The starting design was a 64-residue minibinder whose sheet was followed by a C-terminal helix, and it had no settled way of sitting on its target, a beta-lactamase-inhibitor-like PepSY-like domain-containing protein from Methylomonas. The structures and binding effects here, however plausible, were all computed rather than measured.

Target sequence: MHQLVAPLIVAALTMWITNTSATETITVPDKVRTNVLKRHPQAEELKATGNEVHFKNPLLAISYKTVEGDTKMELFRNNGALFTNKMALEAPSEGLPPELKKALTEQFPGGQIKKAELIVNPNGIGEEYEIHVDVGGTLWHVAGTDNGEITEKIKD

Starting binder: MVKYFIRIYLERENDDKVYLYLRIRPIDEDGDEDEIFFRLRIYNAKDFEKKLKYVLEFILDFII

Co-folded model of the target and the binder:
Amino acid sequence: MHQLVAPLIVAALTMWITNTSATETITVPDKVRTNVLKRHPQAEELKATGNEVHFKNPLLAISYKTVEGDTKMELFRNNGALFTNKMALEAPSEGLPPELKKALTEQFPGGQIKKAELIVNPNGIGEEYEIHVDVGGTLWHVAGTDNGEITEKIKD
Amino acid sequence: MVKYFIRIYLERENDDKVYLYLRIRPIDEDGDEDEIFFRLRIYNAKDFEKKLKYVLEFILDFII
């Protein structure tokens, strides 16, 4: 009993520190926090999840939970203005462009689409899809366009 | 004071492509501002329902 507790504590602490370091290195700017809380006064777990580039725009990715329990993912400009959000596709393979589904089938034969999110370009043309594809137990993170171009693929 | 002209509409571009558009034009006391728009491709009726709900949520999140 005591030996199992000691190894488990060390492993849990290591994982916690790793996740905390990645999260704690990015502070939610006050203007962004104010924007989110004005729209969702009861939002919980508001945090910056990272810096991202979409449609050539450097953006801060923010996540939070609504009172309904939904997780929201929003993208903010450097000046604190809301740029767009990530829209989860409930039936991910059905919500993808046919051209992109064809490309995914060709590059990931036998793959299963587990998750997909849409990012729409505000004031511009184009849609960007972020997709999780499971190929025989291996998870791939894929980015693609509405024209069927795969622009990024990263093995988990 | 800022006013918003908001348009939501569907457009068929060809036999295979239907698009849902959201257009938001903010207007302040000094005149018109640049229009903000989204274009979302619609693949079926269930997809339309979901994307319309997201468009409405975006309007509230953006202007409120």
């Amino acid at each position: 009993m005591h030996q199992l507790v000691a190894p488990l504590i060390v492993a849990a602490l290591t994982m916690w520190i790793t996740n905390t370091s990645a999260t704690e290195t990015i502070t939610v700017p006050d203007k962004v926090r104010t924007n989110v809380l004005k729209r969702h006064p009861q939002a919980e777990e508001l945090k910056a999840t990272g810096n991202e580039v979409h449609f050539k725009n450097p953006l801060l990715a923010i996540s939070y939970k609504t009172v309904e329990g939904d997780t929201k993912m929003e993208l903010f400009r450097n000046n604190g203005a809301l740029f767009t959000n990530k829209m989860a596709l409930e039936a991910p393979s059905e919500g993808l462009p046919p051209e992109l589904k064809k490309a995914l089938t060709e590059q990931f034969p036998g793959g299963q689409i587990k998750k997909a999110e849409l990012i729409v370009n505000p004031n511009g043309i184009g849609e960007e899809y972020e997709i999780h594809v499971d190929v025989g137990g291996t998870l791939w993170h894929v980015a693609g366009t509405d024209n069927g171009e795969i622009t990024e693929k990263i093995k988990d | 004071m800022v006013k918003y002209f908001i348009r939501i509409y569907l457009e068929r571009e060809n036999d295979d492509k239907v698009y849902l558009y959201l257009r938001i034009r903010p207007i302040d006391e000094d005149g018109d501002e640049d229009e903000i728009f989204f274009r979302l491709r619609i693949y079926n009726a269930k997809d339309f329902e979901k994307k319309l709900k997201y468009v409405l949520e975006f309007i509230l999140d953006f202007i409120i």

Every swap was made in the binder, on the best design so far, called the current lead. Residues belonging to the target are labelled as such.

The first design, E35Y+R39K+F62Y, changed two positions in the third strand and one in the helix, none with a dependable partner. The prediction was that the target would find this an essentially unchanged partner. It still had no definite placement, and the starting sequence stayed the current lead.

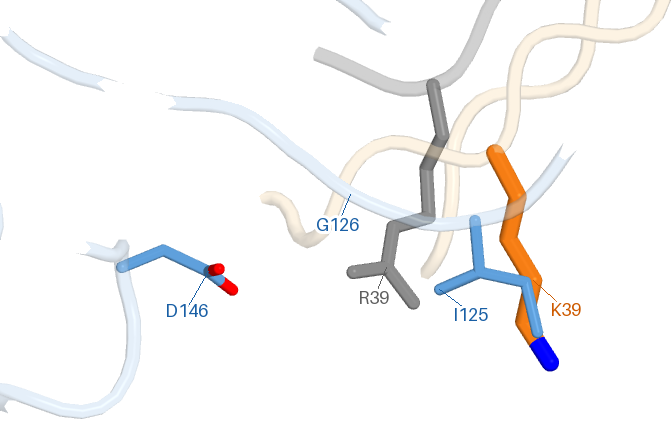
R39K near target I125, G126 and D146, with the old side chain gray, the new one orange and the target's residues blue. The close-ups each come from a single predicted structure, whose polar contacts are dashed; the text counts only contacts that most of the models share.

E35H+D47H replaced an acid in the strand and another in the helix, again with no known contacts. Predicted binding surpassed that of the start, making this the current lead. A defined interface appeared: the H35 backbone hydrogen-bonded to target N123, while H47 rested against target G95 and bonded to its backbone. Shedding negative charge may have eased the approach to a surface with several acids of its own.

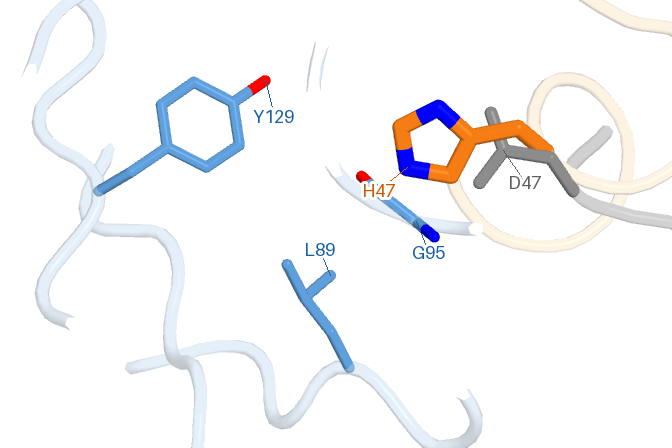
D47H with target L89, G95 and Y129.

Next came F37A+D61W. F37 had paired its backbone with target P122 and G124 and leaned on target G124 and I125. D61 had a salt bridge to target R39, though it lay near the like charge of target E74. Per the model, the pair probably impaired recognition. The binder lost its defined position, perhaps because alanine covered too little surface or because tryptophan was too bulky to stand in for an acid.

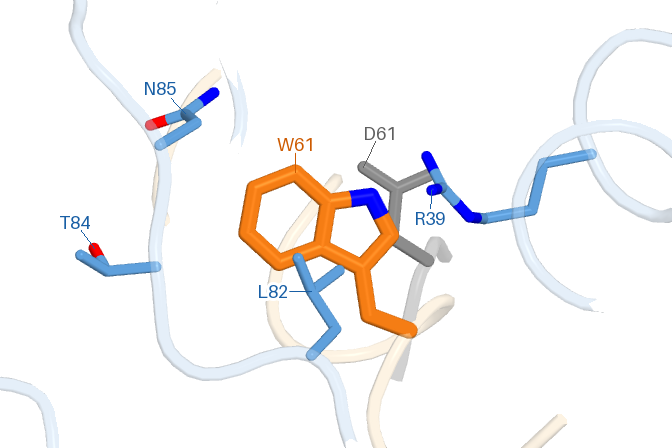
D61W with target R39, L82, T84 and N85.

In R39G+Y54S, the binder's R39 had touched target I125, and Y54 had hydrogen-bonded to target T84 and N85 while lying against target N85 and M87. Relative to the current lead, the swaps seemed to disfavor the modelled complex. G39 made a backbone bond to target G124, but S54 kept only the contact with target M87. Serine was probably too short to replace a ring, and glycine tends to destabilize strands.

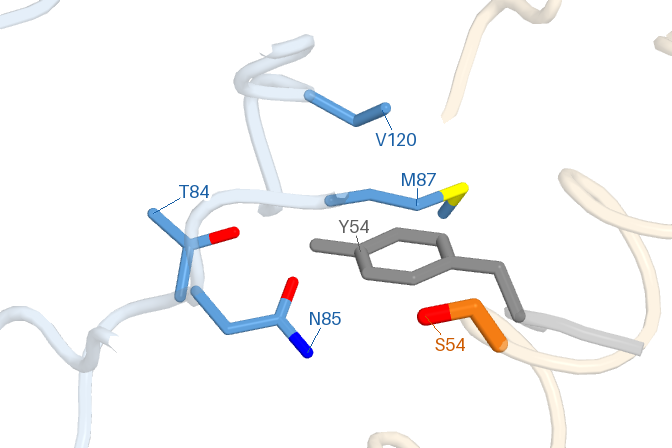
Y54S with target T84, N85, M87 and V120.

Y54H alone altered that same tyrosine over target T84, N85 and M87. The target was predicted to find this a far tighter partner, and it became the current lead. H54 hydrogen-bonded to target N85 and still covered target M87. Elsewhere, F37 added a backbone bond to target N123, K51 reached target L118, and F58 met target L82. The smaller ring may have let the binder settle differently in this particular sequence.

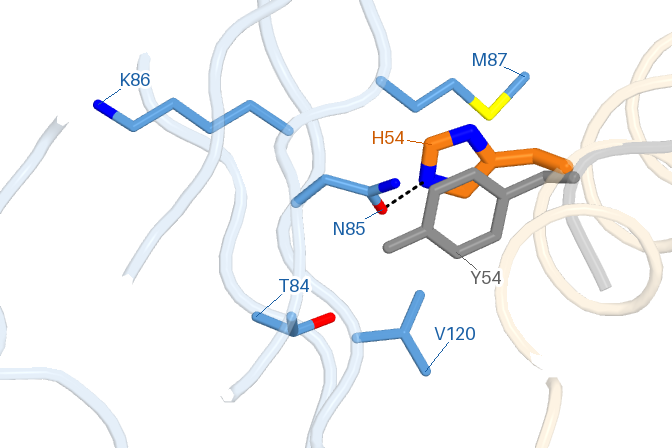
Y54H with target T84, N85, M87 and V120.

F38I+R41D returned to the strand. F38 had lain across target V120, N121 and P122. R41 had a salt bridge to target E99 and hydrogen bonds to target E127 and D146. Computed binding trailed far behind that of the current lead, and no reliable placement remained. An aspartate among those acids would be expected to repel them, although losing the phenylalanine ring could also have mattered.

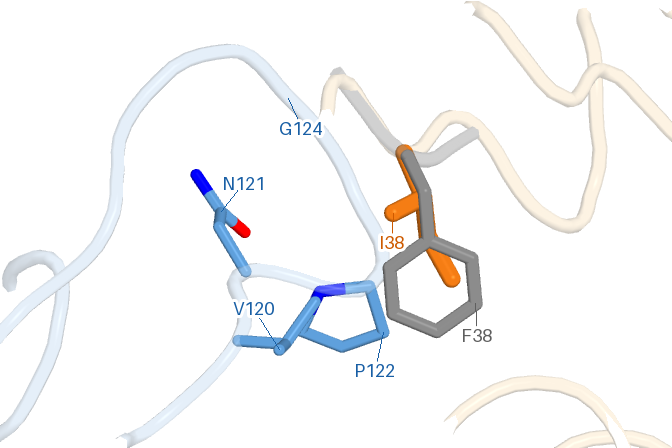
F38I with target V120, N121, P122 and G124.

K17I+R41I changed the same arginine along with K17, a second-strand residue hydrogen-bonded to target N147. Per the model, recognition was probably badly impaired. The binder again failed to settle. Both swaps removed positive charge near an acidic patch, and isoleucine could not reproduce arginine's side-chain bonds.

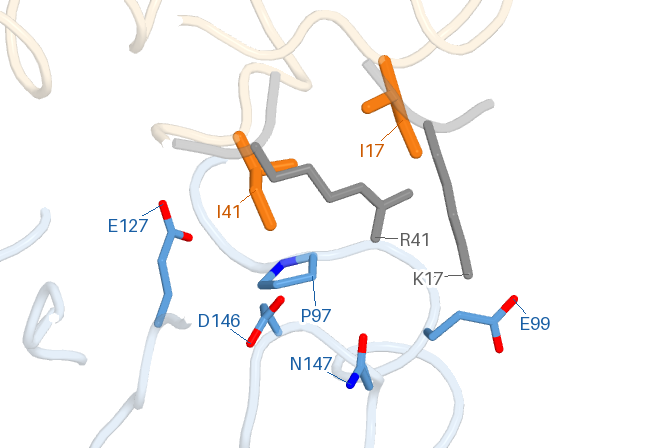
R41I and K17I with target E99, E127, D146 and N147.

R41P+K50Y+D61E involved three salt-bridging residues: R41 paired with target E99, K50 with target E90, and D61 with target R39. Against the current lead, the combination seemed to strongly disfavor the computed complex, leaving its arrangement uncertain. Proline was a natural suspect, since it lacks a backbone NH and fits strands poorly, but the three effects could not be separated.

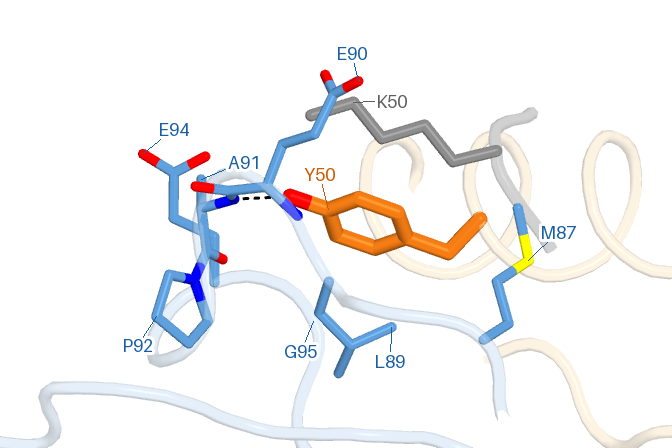
K50Y with target M87, L89, E90 and G95.

R39Y+H47Q replaced the arginine touching target I125 and the histidine nestled against target G95. The target was expected to find this a much looser partner. Y39 still touched target I125, and Q47 kept the bond to the target G95 backbone without the close fit. Meanwhile, F37 lost its backbone bonds to target N123 and G124, so disturbed strand pairing may explain the drop.

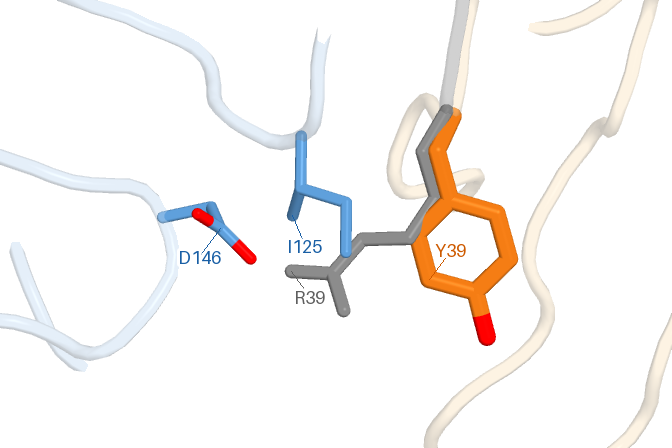
R39Y with target I125 and D146.

In R41Y+K50E+F58V, the first two residues had bridged to target E99 and E90, and F58 had covered target L82, F83, T84 and P122. Modelled binding fell short of the current lead's. Y41 lay along target P97, E99 and D146 and hydrogen-bonded to target E99, so the interface survived. However, E50 put like charge beside target E90, and V58 only grazed the patch beneath it. Either could have been costly.

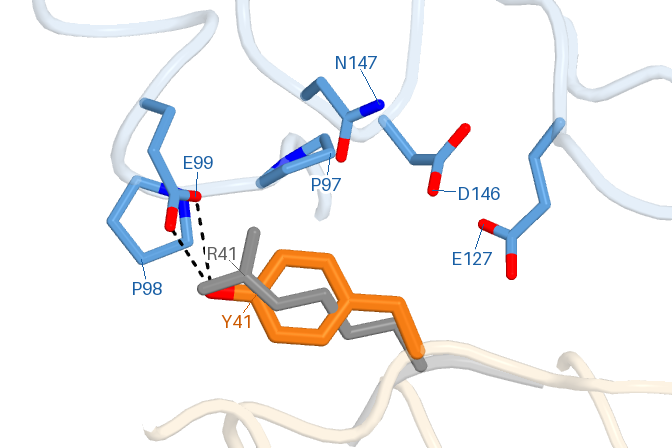
R41Y with target P97, E99, E127 and D146.

F37E+K51Y+F58M changed that same F58, together with F37, paired with the target's P122 to G124 loop, and K51, which touched target L118 and bridged to target E127. The model suggested that recognition probably suffered severely. No trustworthy placement emerged. Two aromatic contacts and a charge pair had gone at once, so no single swap could be blamed.

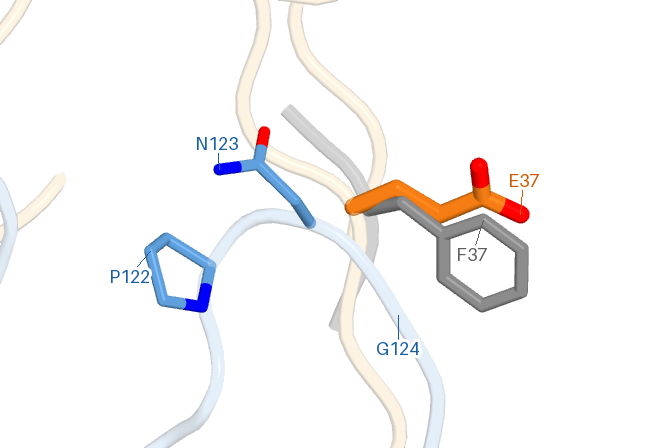
F37E with target P122, N123 and G124.

R39V+H47L revisited the residues facing target I125 and G95. Compared with the current lead, it seemed to disfavor binding in the model. Both nonpolar side chains still touched their partners, but leucine could not hydrogen-bond to the target G95 backbone. That may have left a backbone polar group without a partner.

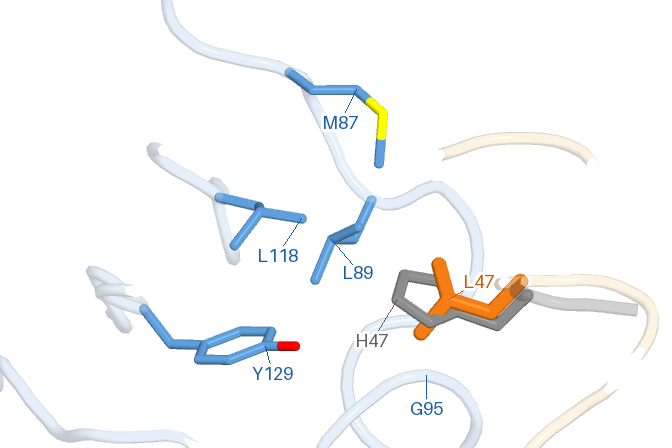
H47L with target L89, G95, L118 and Y129.

Then came F38M+K50F+H54Y. F38 had rested on target V120 to P122, K50 had bridged to target E90, and H54 had contacted target N85 and M87. The prediction was that the target would find this a tighter partner, and it became the current lead. M38 retained target V120 and P122, while F50 spread over target M87, A88, L89 and L118. The restored Y54 regained its earlier bonds and now reached target L118 and V120 too. Histidine had beaten tyrosine here before, so the preference probably depended on the neighbors, with F50 and Y54 now sharing a hydrophobic patch.

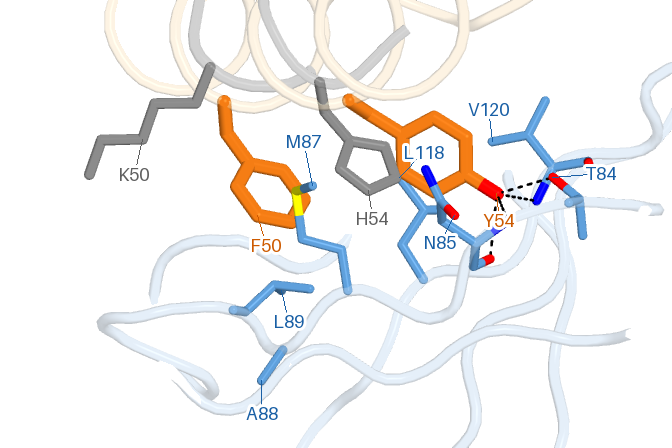
H54Y and K50F with target T84, N85, M87, L89, L118 and V120.

K17I+D61E+I64Q followed. K17 had bonded to target N147. D61 had bridged to target R39 and K72 and bonded to target N85, while I64 had touched target R39 and made a backbone bond to target K38. Predicted binding exceeded that of the current lead, and all three swaps were kept. I17 made no lasting contact, E61 kept the bridge to target K72 but not to target R39, and Q64 behaved much like I64. R41 shifted its salt bridge from target E99 to target D146 and bonded to target N147, while Y43 took up target E99. That rearrangement may have helped. K17I and D61E had both appeared in much poorer designs, which made the accompanying R41 swaps likelier culprits there.

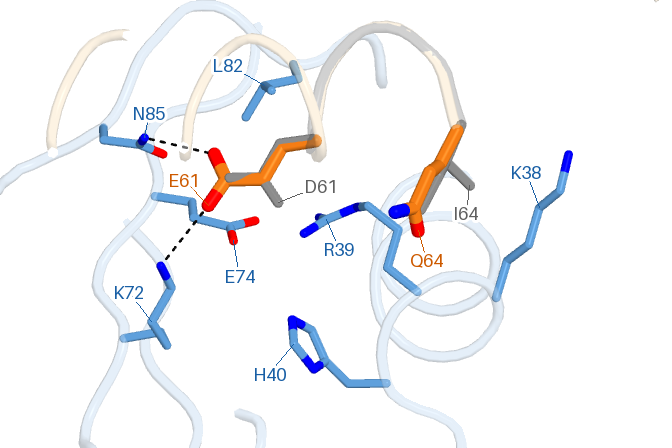
D61E and I64Q with target K38, R39, K72, E74 and N85.

In R39K+K53R+Y54Q, R39 had touched target I125 and K53 target M87. Y54 had spanned target N85, M87 and L118 to V120, with hydrogen bonds to target T84, N85 and V120. Per the model, recognition was probably greatly weakened. K39 kept its contact, and R53 found a salt bridge to target E90. Q54 bonded to target N85 and L118 but no longer reached target T84, I119 or V120, suggesting that polar bonds could not replace a ring's broad surface.

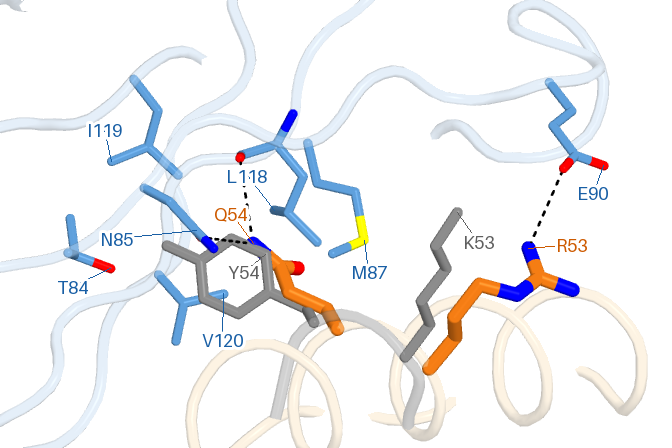
Y54Q and K53R with target T84, N85, M87, E90, L118 and V120.

I36V+M38F+F50H changed I36 against target P122, M38 against target V120 and P122, and F50 over target M87, L89, G95 and L118. Relative to the current lead, it seemed to work against the predicted complex. V36 only brushed target P122, and F38 resumed its earlier contacts. H50 kept target L89 and bonded to target A91 but left target M87 and L118. Thinner hydrophobic coverage was a plausible cause.

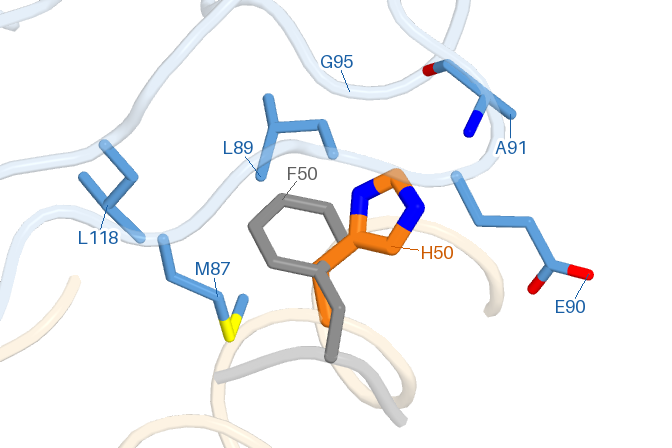
F50H with target M87, L89, A91, G95 and L118.

E61T changed the glutamate that touched target R39, bridged to target K72 and bonded to target N85, close to the like charge of target E74. The target was expected to find it a roughly unchanged partner, and the current lead stood. T61 lay against target R39 and L82 without those polar bonds. Losing attraction and repulsion together may have evened out.

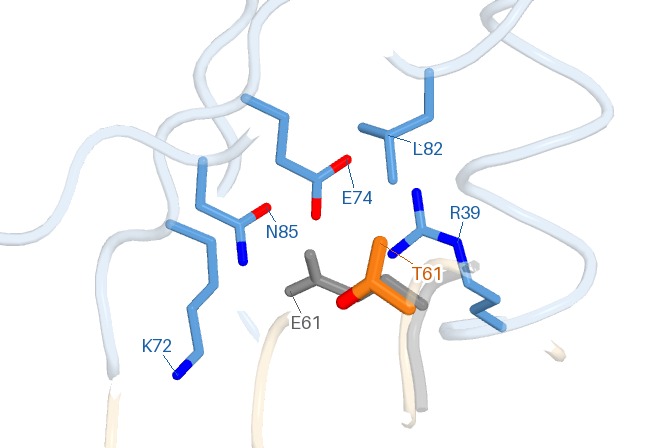
E61T with target R39, K72, E74, L82 and N85.

F58M on its own replaced the ring covering target L82, T84 and P122. Computed binding trailed that of the current lead. M58 held only target T84, and the bonds around R41 and Y43 shifted. As with valine, a nonaromatic side chain apparently could not span this patch.

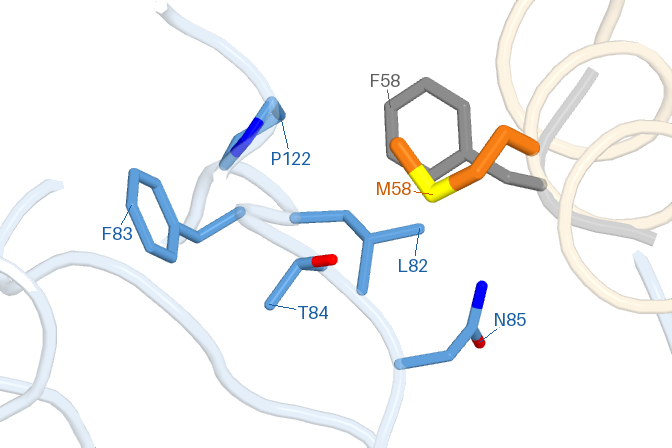
F58M with target L82, F83, T84, N85 and P122.

The best design overall was the one produced by K17I+D61E+I64Q. It differed from the start by K17I+E35H+F38M+D47H+K50F+D61E+I64Q, with Y54 restored, and had a confidently modelled interface and far better predicted binding.

Final binder: MVKYFIRIYLERENDDIVYLYLRIRPIDEDGDEDHIFMRLRIYNAKHFEFKLKYVLEFILEFIQ

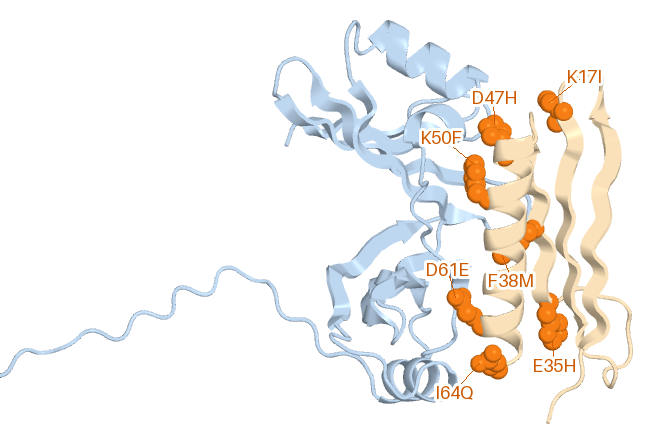
The whole final complex, with the target pale blue, the binder pale orange and side chains that differ from the start as orange spheres.

The predictions favored a binder that met this target with both a strand and a helix. In the strand, F37 paired its backbone with target P122 to G124, and nonpolar side chains at 36, 38 and 40 covered target V120 and P122. Arginine at 41 suited the acidic patch around target E99, E127 and D146, with Y43 and K51 adding polar bonds nearby.

In the helix, the predictions favored rings: histidine at 47 against target G95, phenylalanine at 50 over target M87, L89 and L118, tyrosine or histidine at 54 depending on its neighbors, and phenylalanine at 58 between target L82 and P122. Position 61 accepted an acid or threonine. Designs fared worse when they carried acid, proline or isoleucine at 41, acid at 50, or nonaromatic residues at 37, 54 or 58. Most of those swaps came in combinations, so the clearest single warning was against giving up the ring at 58.